# Reshaping an antibody against a TrmB family regulator

The target was a TrmB family transcriptional regulator from Nocardia, possibly just one domain: MAFAEPEAKVLGALSTLDPSQALTARQLCRAIRLPENSIHRVLLRFSRTGLAMSTLQGPARWRCTDCGRLAITRPVYSDYVRTRP

The starting antibody Fv, numbered sequentially along each chain: VH: EVQLQESGPSLVKPSQTLSLTCSVTGDSRDFNLYSWIRKFPGNKLEYMGYILDPEITGYHPSLKSRISITRDTSKNQHYLQLSSVTTEDTATYYCANTWRDYWGEGTLVTVSA VL: DIVLTQSPATLSVTPGDSVSLSCRASQSIRTFLHWYQQKSHESPRLLIKYANQLVSGIPSRFSGSGSGTDFTLSINSVETEDFGMYFCQQVLSSLRTFGGGTKLEIK

Computed backbone of the complex, before any changes:
């Protein structure tokens, strides 16, 4: 699976968390430099494809699924994880 | 390019609070995950914790009662506070963005009477 | 808690030798293991991510293998610039635990 930069950033942020932690779209917006509407689009796509899921109560809080954690180990993801020296 | 620099006192007395600042300069196009890592005498590394968002932090369990990691986004700075230090807290302290493998140069903090 | 045990603690070699450094996890971490190098008076530097993915800019003489609990960092034909400390780090959990390190030193 190839990732665009917005997808790599959102998945990267979510994959950092402990399983008990989850982020709102607003927290993601503060943590990564993307417009909130782009973050929502990515999150909905990840929900449909099984890479992320949200909580059912209160403000939606997003976390990475096992499939999402597997996806971040792919080489194409690494282009957005490491800057050039 | 992103550069990180630790600053703070090099000598702290037992029972005091160790306070360090991480200053980030350069283009921060990246994910804002910042971590504190320390290296003890004897070359052992300890991941102390991270901050992603003021409400989202994670701390090493052995430090949980003594550690606080905070940020000031307007100054692009991150802060480490470690209370009630002992000589066992003597170490070189690094701030890092491990997402992009950016590390500060490290700062040696010695805890002694 | 996930414990990473690195062996040997010290490895003495002559430049040109090929070596393998071991990292063993107390429970499965799948492929969620990074390898770092730290030379004297320098900050750590990421070599290998996710067990076997060589980081851009790292010489191809470095490679990683393993999954689950047993991991290996290999250096084919050690160069003088390679001496220093090597650490594995689990990145499965947010604790991001480091191993105890292996010192690679000149014989």
């Amino acid at each position: 699976m190839a990732f665009a930069e917005p997808e790599a950033k959102v998945l990267g942020a979510l994959s950092t968390l402990d399983p008990s932690q989850a982020l709102t779209a607003r927290q993601l917006c503060r943590a990564i430099r993307l417009p909130e509407n782009s973050i929502h689009r990515v999150l909905l796509r990840f929900s449909r494809t099984g890479l992320a899921m949200s909580t059912l109560q209160g403000p939606a809080r997003w976390r990475c699924t096992d499939c999402g954690r597997l996806a971040i180990t792919r080489p194409v993801y690494s282009d957005y994880v490491r800057t050039r020296p | 390019e992103v550069q990180l620099q630790e600053s703070g006192p090099s000598l702290v007395k037992p029972s005091q609070t160790l306070s360090l600042t991480c200053s980030v300069t350069g283009d921060s196009r990246d994910f804002n995950l910042y971590s504190w890592i320390r290296k003890f005498p004897g070359n052992k590394l300890e991941y102390m914790g991270y901050i992603l968002d003021p409400e989202i932090t994670g701390y090493h369990p052995s430090l949980k009662s003594r550690i606080s990691i905070t940020r000031d986004t307007s100054k692009n700075q991150h802060y480490l506070q470690l209370s009630s230090v002992t000589t066992e807290d003597t170490a070189t302290y690094y701030c890092a963005n491990t997402w992009r493998d950016y590390w500060g140069e490290g700062t040696l903090v010695t805890v002694s009477a | 808690d996930i414990v990473l045990t690195q062996s040997p603690a010290t490895l003495s070699v002559t430049p040109g030798d090929s070596v393998s450094l071991s990292c063993r996890a107390s429970q499965s971490i799948r492929t969620f293991l990074h390898w770092y190098q730290q030379k004297s008076h320098e900050s750590p530097r990421l070599l290998i991510k996710y067990a076997n993915q060589l980081v851009s800019g790292i010489p191809s003489r470095f490679s990683g293998s393993g999954s689950g609990t047993d991991f290996t960092l290999s250096i084919n034909s050690v160069e003088t610039e390679d001496f220093g400390m090597y650490f594995c780090q689990q990145v499965l959990s947010s604790l991001r635990t480091f191993g105890g390190g292996t010192k690679l030193e000149i014989k």

Every structure and binding outcome here was predicted, not measured.

## Heavy CDR2 and the light-chain loops

The first variant combined H:T57->V, L:F32->P and L:L92->Y (H: and L: mark the antibody's heavy and light chains; target residues have no prefix). H:T57 had grazed Q21, L:F32 had rested against R69 and T73, and the L:L92 backbone had hydrogen-bonded to R69. These changes decreased the binder's predicted affinity, so the start remained the working design. No reliable pose emerged, but proline may have cost both an aromatic contact and the loop's shape.

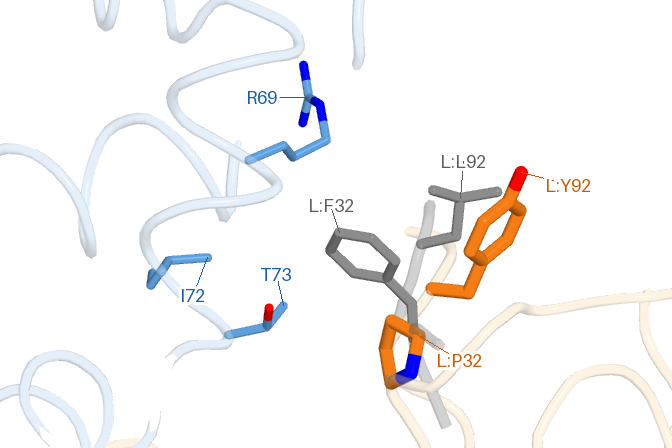
L:F32->P and L:L92->Y near R69, I72 and T73, with old side chains gray, new ones orange and target residues blue. Dashes in these pictures mark polar contacts in a single prediction; the discussion ignores those that don't recur across predictions.

Next came L:R30->Y, L:T31->L and L:L92->E. L:R30 had brushed D66 and L70, L:T31 had brushed T73, and L:L92 had its backbone bond to R69. The resulting binder was predicted to grip less firmly than the working design. Its placement was uncertain, leaving the cause open.

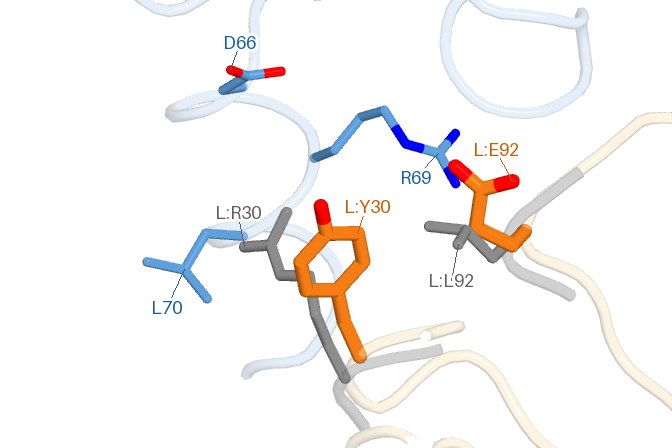
L:L92->E and L:R30->Y near D66, R69 and L70.

H:L52->R, L:R30->I and L:S56->Y replaced a leucine lying against A31 and two glancing contacts, L:R30 with D66 and L70, and L:S56 with R82. Honestly, this variant looked like a large step backward in the predictions. No convincing pose formed, perhaps because a long, charged arginine fitted poorly where leucine had met a small nonpolar residue.

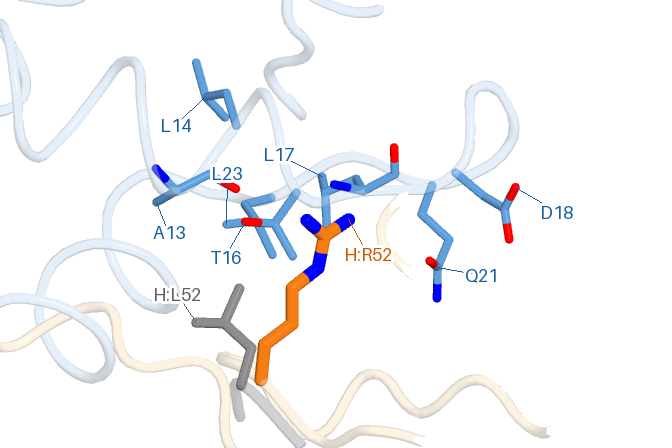
H:L52->R near A13, L17 and L23, with the variant laid onto the earlier pose.

Consider H:D53->G, which removed an aspartate that had leaned on R30 and formed a salt bridge with it. Relative to the working design, predicted affinity was raised, and the substitution was kept. Glycine only skimmed R30 and A31, but H:P54 now met R30, H:L52 reached A13, and H:F31 traded I32 for K9. H:R100 lost its hydrogen bond to the Y80 backbone. Glycine's small size and backbone freedom may have let the loop settle in a way that outweighed the lost bonds.

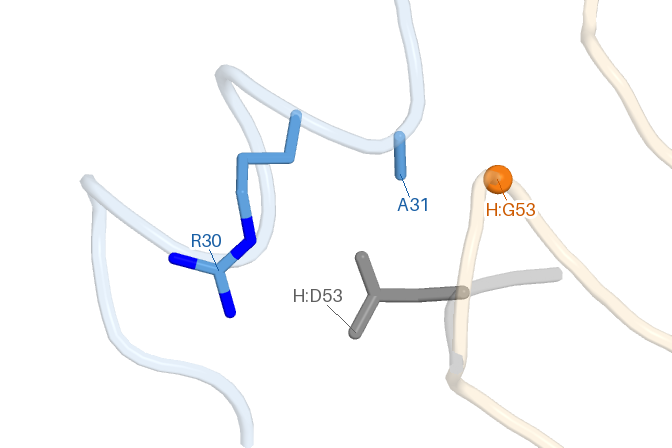
H:D53->G near R30 and A31, with the old binder laid onto the new pose.

L:F32->G removed the ring that lay against R69 and T73. In this variant, the modelled bond with the target was far weaker than in the working design. There was no dependable pose, but this lone substitution suggested that the ring supplied important packing, which glycine could not replace.

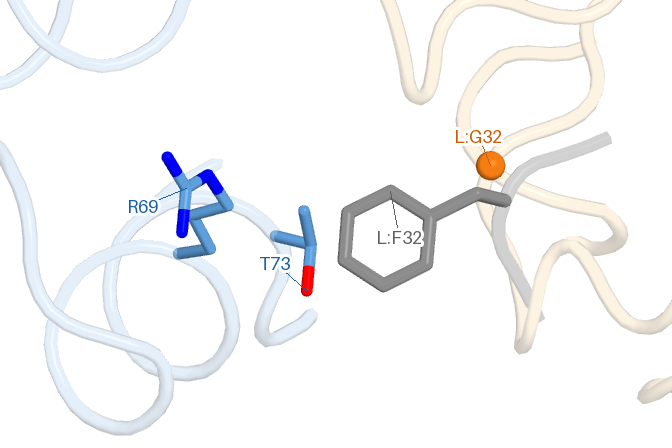
L:F32->G beside R69 and T73.

## The heavy-chain loops and their light-chain partners

H:L33->S, H:T57->I, H:R100->W and L:V55->A came together. H:L33 had sat against T16 and L:V55 against R82, while H:T57 had grazed Q21 and H:R100 had grazed V81, R82 and R84. The changes sharply decreased computed affinity, and the binder could not be placed reliably. Shrinking two nonpolar contacts or adding a bulky tryptophan could each have contributed.

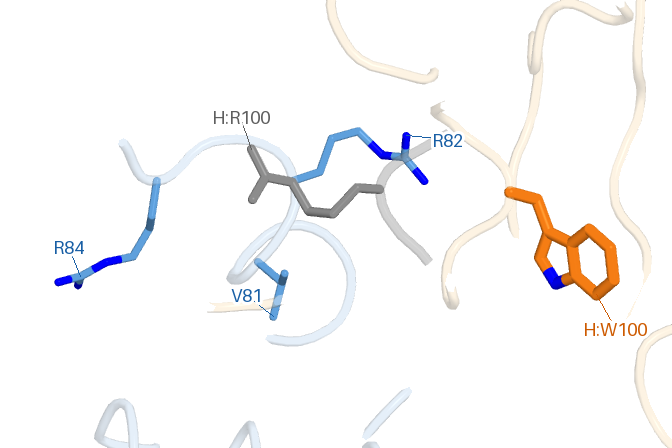
H:R100->W near V81, R82 and R84, with the variant laid onto the earlier pose.

H:F31->R replaced a ring that had rested on K9. It yielded a binder expected to grip far less firmly than the working design. No trustworthy pose showed why, though a positive arginine would plausibly be repelled by that lysine.

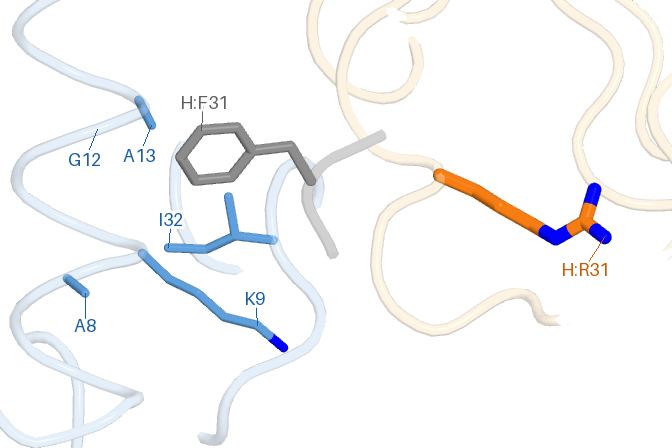
H:F31->R near K9, A13 and I32, with the variant laid onto the earlier pose.

The next variant carried H:E55->D, H:Y102->N and L:T31->V. H:E55 had formed a salt bridge with R30, and the other two had no steady target contact at this stage. This one looked like an improvement in the predictions and became the working design. The shorter H:D55 kept the bridge, L:V31 settled against T73, and H:F31 regained A13 and I32. Valine has a methyl where threonine has a hydroxyl, which may have suited the methyl of T73, but no substitution could be credited separately.

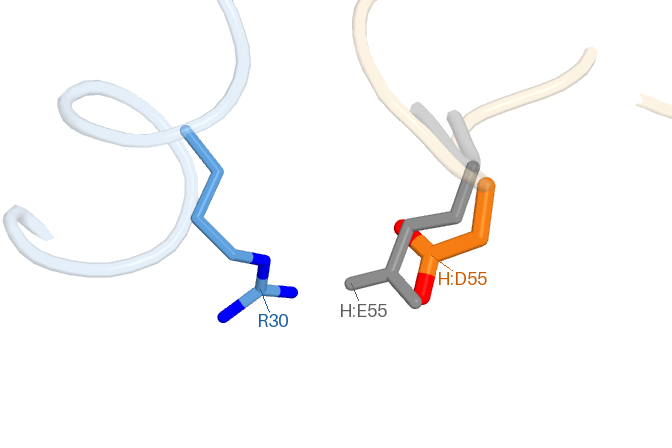
H:E55->D beside R30.

Take H:D30->E, H:N32->L, H:I56->L and L:Q53->Y. H:D30 had formed a salt bridge with K9, H:N32 had shared a backbone hydrogen bond with A31, and H:I56 had touched L23. L:Q53 had lain on P75 while hydrogen-bonding to S78 and the T73 backbone. Predicted affinity was greatly lowered.

The pose shifted, and all those polar links vanished. H:L32 met K9 and I32, H:L56 kept L23, and L:Y53 merely brushed R74. Elsewhere, H:F31 lost A13 and I32, and V81 passed from H:W99 to H:R100. The new packing apparently could not make up for what was lost.

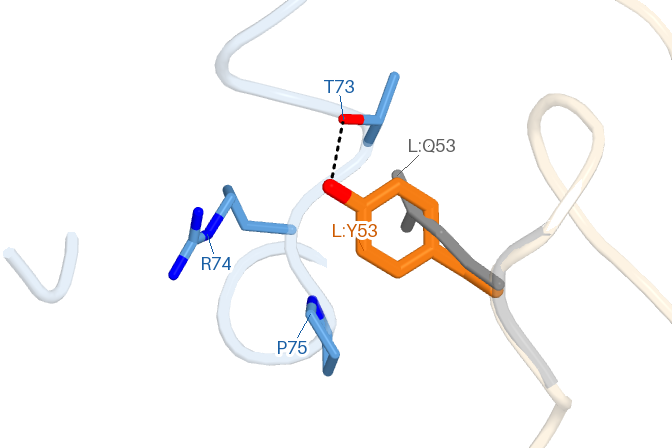
L:Q53->Y near T73, R74 and P75, with the old binder laid onto the new pose.

## In and around light CDR3

L:L95->I altered a residue with no steady target contact. In this variant, the predicted bond was stronger than in the working design, and the substitution was carried forward. Isoleucine made no steady contact either, but neighboring L:S94 now nestled against L17. Branching closer to the backbone may have adjusted the loop, making the benefit indirect.

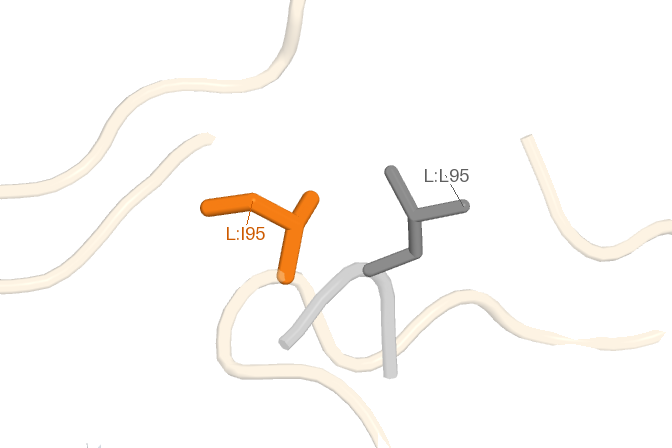
L:L95->I, with no target residue close enough to draw.

L:V91->D put an acid where valine had only grazed R69. The change decreased predicted affinity and was set aside. Aspartate formed a salt bridge with R69 and hydrogen-bonded to it through its own backbone, while H:Y50 gained a hydrogen bond to Q21. However, the pose shifted, breaking hydrogen bonds from L:K49 to the S78 backbone and from the L:S94 backbone to D18. In this setting, the new pairing seemed to cost more than it returned.

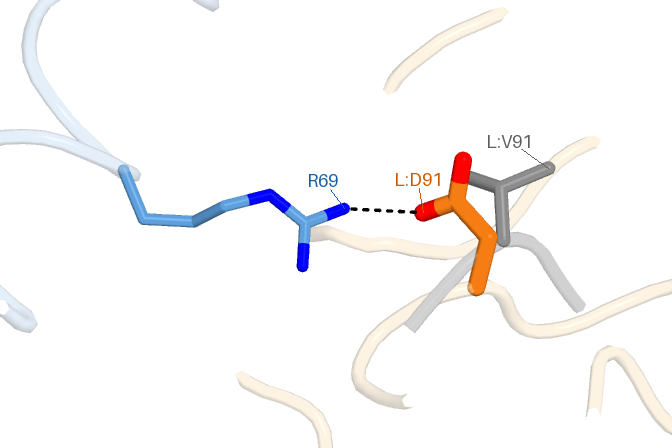
L:V91->D beside R69.

L:F32->E, L:K49->W, L:Y50->T and L:S93->N followed. L:F32 had covered R69, I72 and T73, and L:Y50 had covered T73 and S78. Framework residue L:K49 had touched S78 and hydrogen-bonded to its backbone, while L:S93 had skimmed D18. The resulting binder was modelled as gripping far less firmly. It found no clear pose, and removing both rings around T73 was a likely contributor, given the earlier glycine result at L:F32.

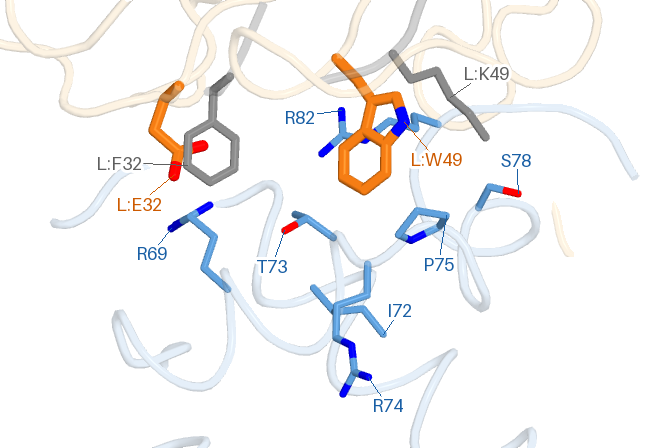
L:K49->W and L:F32->E near R69, T73, S78 and R82.

Another variant joined H:F31->V, H:R100->M, L:V91->D and L:S93->K. H:F31 had pressed against K9, A13 and I32, and H:R100 against R82, while L:V91 and L:S93 had lightly touched R69 and D18, respectively. Honestly, the combination looked like a predicted improvement, and all four substitutions entered the working design.

H:V31 fitted against K9, G12 and A13, H:M100 had no steady contact, and L:K93 still only skimmed D18. L:D91 again bonded to R69 through its backbone, but this time its salt bridge went to R82. H:Y50 gained a hydrogen bond to Q21, H:L52 moved from A13 to L17, H:L33 lost T16, and H:R71 came near the like-charged R33. Since L:V91->D alone had been unfavorable, context evidently mattered. Removing the positive H:R100 may have made R82 more available to the aspartate, although no variant isolated that pair.

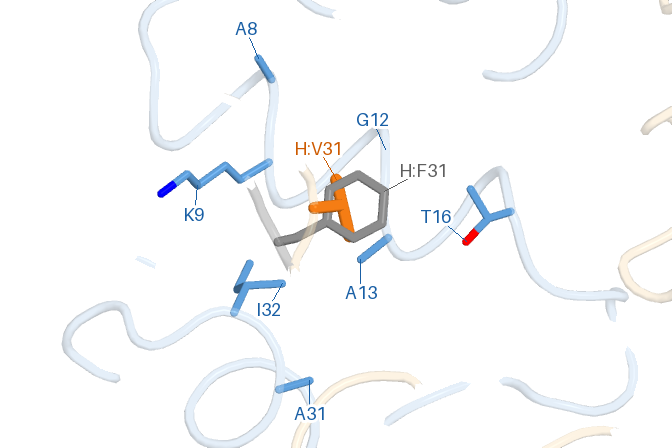
H:F31->V near K9, G12, A13 and I32.

## Around the target's C-terminal stretch

Consider H:N32->V, H:P54->E, H:W99->F and L:S94->R. H:N32 had hydrogen-bonded to the A31 backbone, and H:P54 had leaned on R30. H:W99 had spanned G12, T16, I72, Y77, V81 and R82, its backbone bonding to R82. L:S94 had touched L17 and bonded to D18 through both backbone and side chain. Relative to the working design, computed affinity was greatly lowered. No credible pose remained. Phenylalanine may have underfilled the tryptophan's site, and arginine may have crowded the serine's.

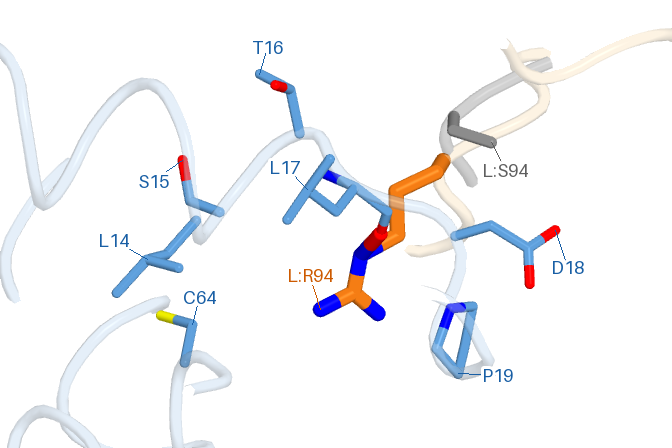
L:S94->R near L17, D18 and P19.

Then came H:R29->N, H:V31->D, L:V31->T and L:K49->R. H:R29 had lain along Y80 and hydrogen-bonded to its backbone, H:V31 had met K9, G12 and A13, and L:V31 had met T73. L:K49 had touched S78 and R82 and formed a salt bridge with D79. In this variant, the predicted bond was far weaker than in the working design. The pose was unresolved, but shortening H:R29 and placing a charge against G12 and A13 were both plausible costs.

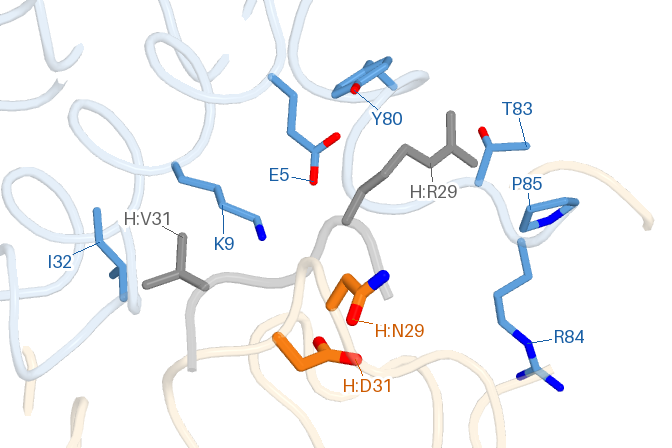
H:V31->D and H:R29->N near K9, I32 and Y80, with the variant laid onto the earlier pose.

L:H34->Q, L:Q53->D and L:S94->N changed a histidine that had grazed R82, the glutamine holding T73, P75 and S78, and the serine holding L17 and D18. Together they steeply decreased expected affinity. L:Q34 had no steady contact, L:D53 kept only the S78 hydrogen bond, and L:N94 just brushed D18 and P19. H:W99 and H:D101 also let go of R82. New hydrogen bonds from H:Y50 to D18 and H:T57 to Q21, plus L:Y50 touching I72, did not compensate. These sites probably depended on side-chain length and shape as well as polarity.

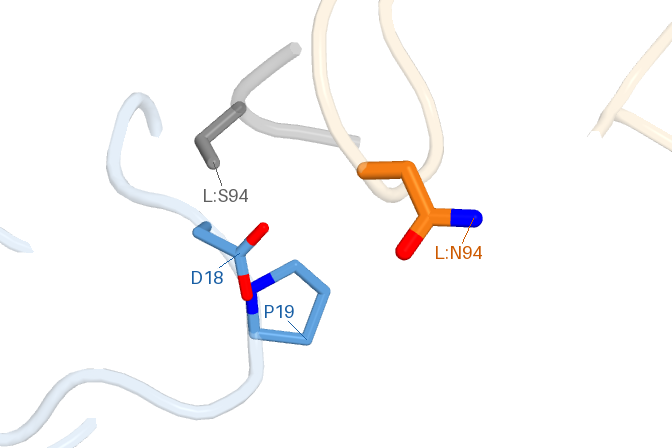
L:S94->N near D18 and P19, with the old binder laid onto the new pose.

H:R29->V changed only the arginine that had rested on Y80 and bonded to its backbone. It yielded a binder predicted to grip far less firmly. Valine made no steady contact, and H:N32 lost its bond to A31. R82 gained a salt bridge with H:D101 but also sat close to the positive L:K49. Valine presumably lacked arginine's reach and hydrogen-bond donors, and the earlier asparagine may likewise have been too short.

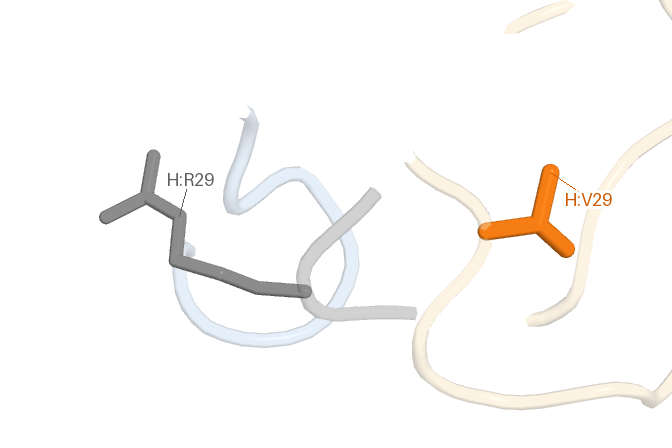
H:R29->V with the old binder laid onto the new pose and no target residue close enough to draw.

L:S56->R replaced a serine in faint contact with T83. In the predictions this variant looked like a wash, and the working design stayed as it was. Arginine only grazed T83 and R84, suggesting a peripheral position with room for a longer side chain.

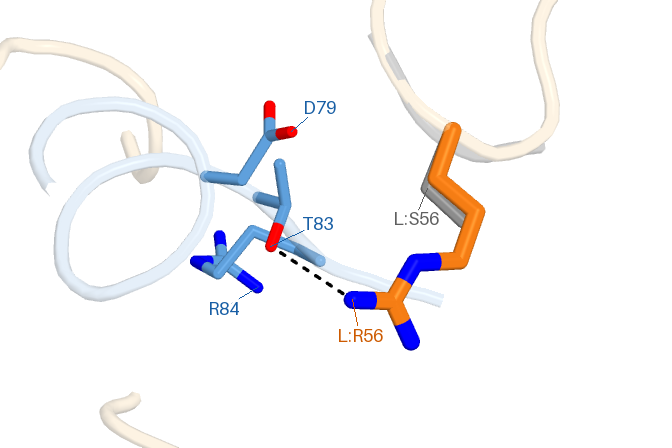
L:S56->R near D79, T83 and R84.

## The whole interface

The best design carried H:F31->V, H:D53->G, H:E55->D, H:R100->M, H:Y102->N, L:T31->V, L:V91->D, L:S93->K and L:L95->I. It was predicted to bind far better than the start, with a confidently modelled interface.

Its sequence: VH: EVQLQESGPSLVKPSQTLSLTCSVTGDSRDVNLYSWIRKFPGNKLEYMGYILGPDITGYHPSLKSRISITRDTSKNQHYLQLSSVTTEDTATYYCANTWMDNWGEGTLVTVSA VL: DIVLTQSPATLSVTPGDSVSLSCRASQSIRVFLHWYQQKSHESPRLLIKYANQLVSGIPSRFSGSGSGTDFTLSINSVETEDFGMYFCQQDLKSIRTFGGGTKLEIK

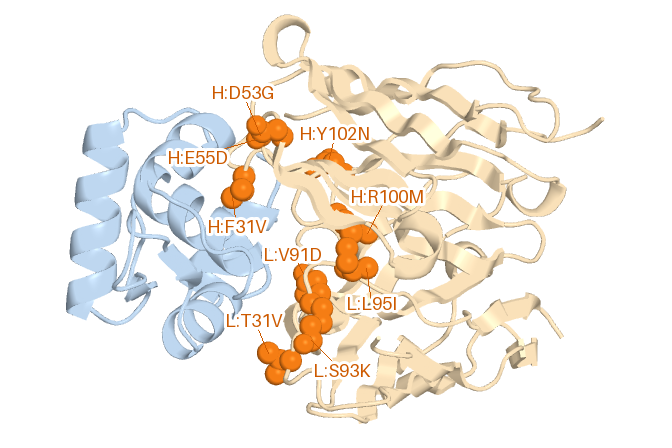
The final complex, with the target pale blue, the binder pale orange and side chains that differ from the start as orange spheres.

The predictions favored a large aromatic at H:W99, spanning G12, T16, I72, Y77, V81 and R82, and rings at L:F32 and L:Y50 around T73. They also favored a long hydrogen-bond donor at H:R29 for Y80, and a nonpolar residue at H:V31 against K9, G12 and A13. Among these, the evidence was most direct for L:F32, H:R29 and heavy position 31, each of which was changed alone.

Around that core, the favored polar contacts were L:Q53 with T73 and S78, L:S94 with D18, H:N32 with A31, and L:K49 with D79. Acids suited the target's arginines selectively: H:D55 paired with R30, yet glycine did better than aspartate at heavy position 53, and L:D91 was retained only in a combination where it reached R82. Isoleucine at L:I95 helped without steadily touching the target.

The predictions argued against stripping the central rings, charging heavy position 31, shortening H:R29, or gaining a salt bridge at the expense of established hydrogen bonds.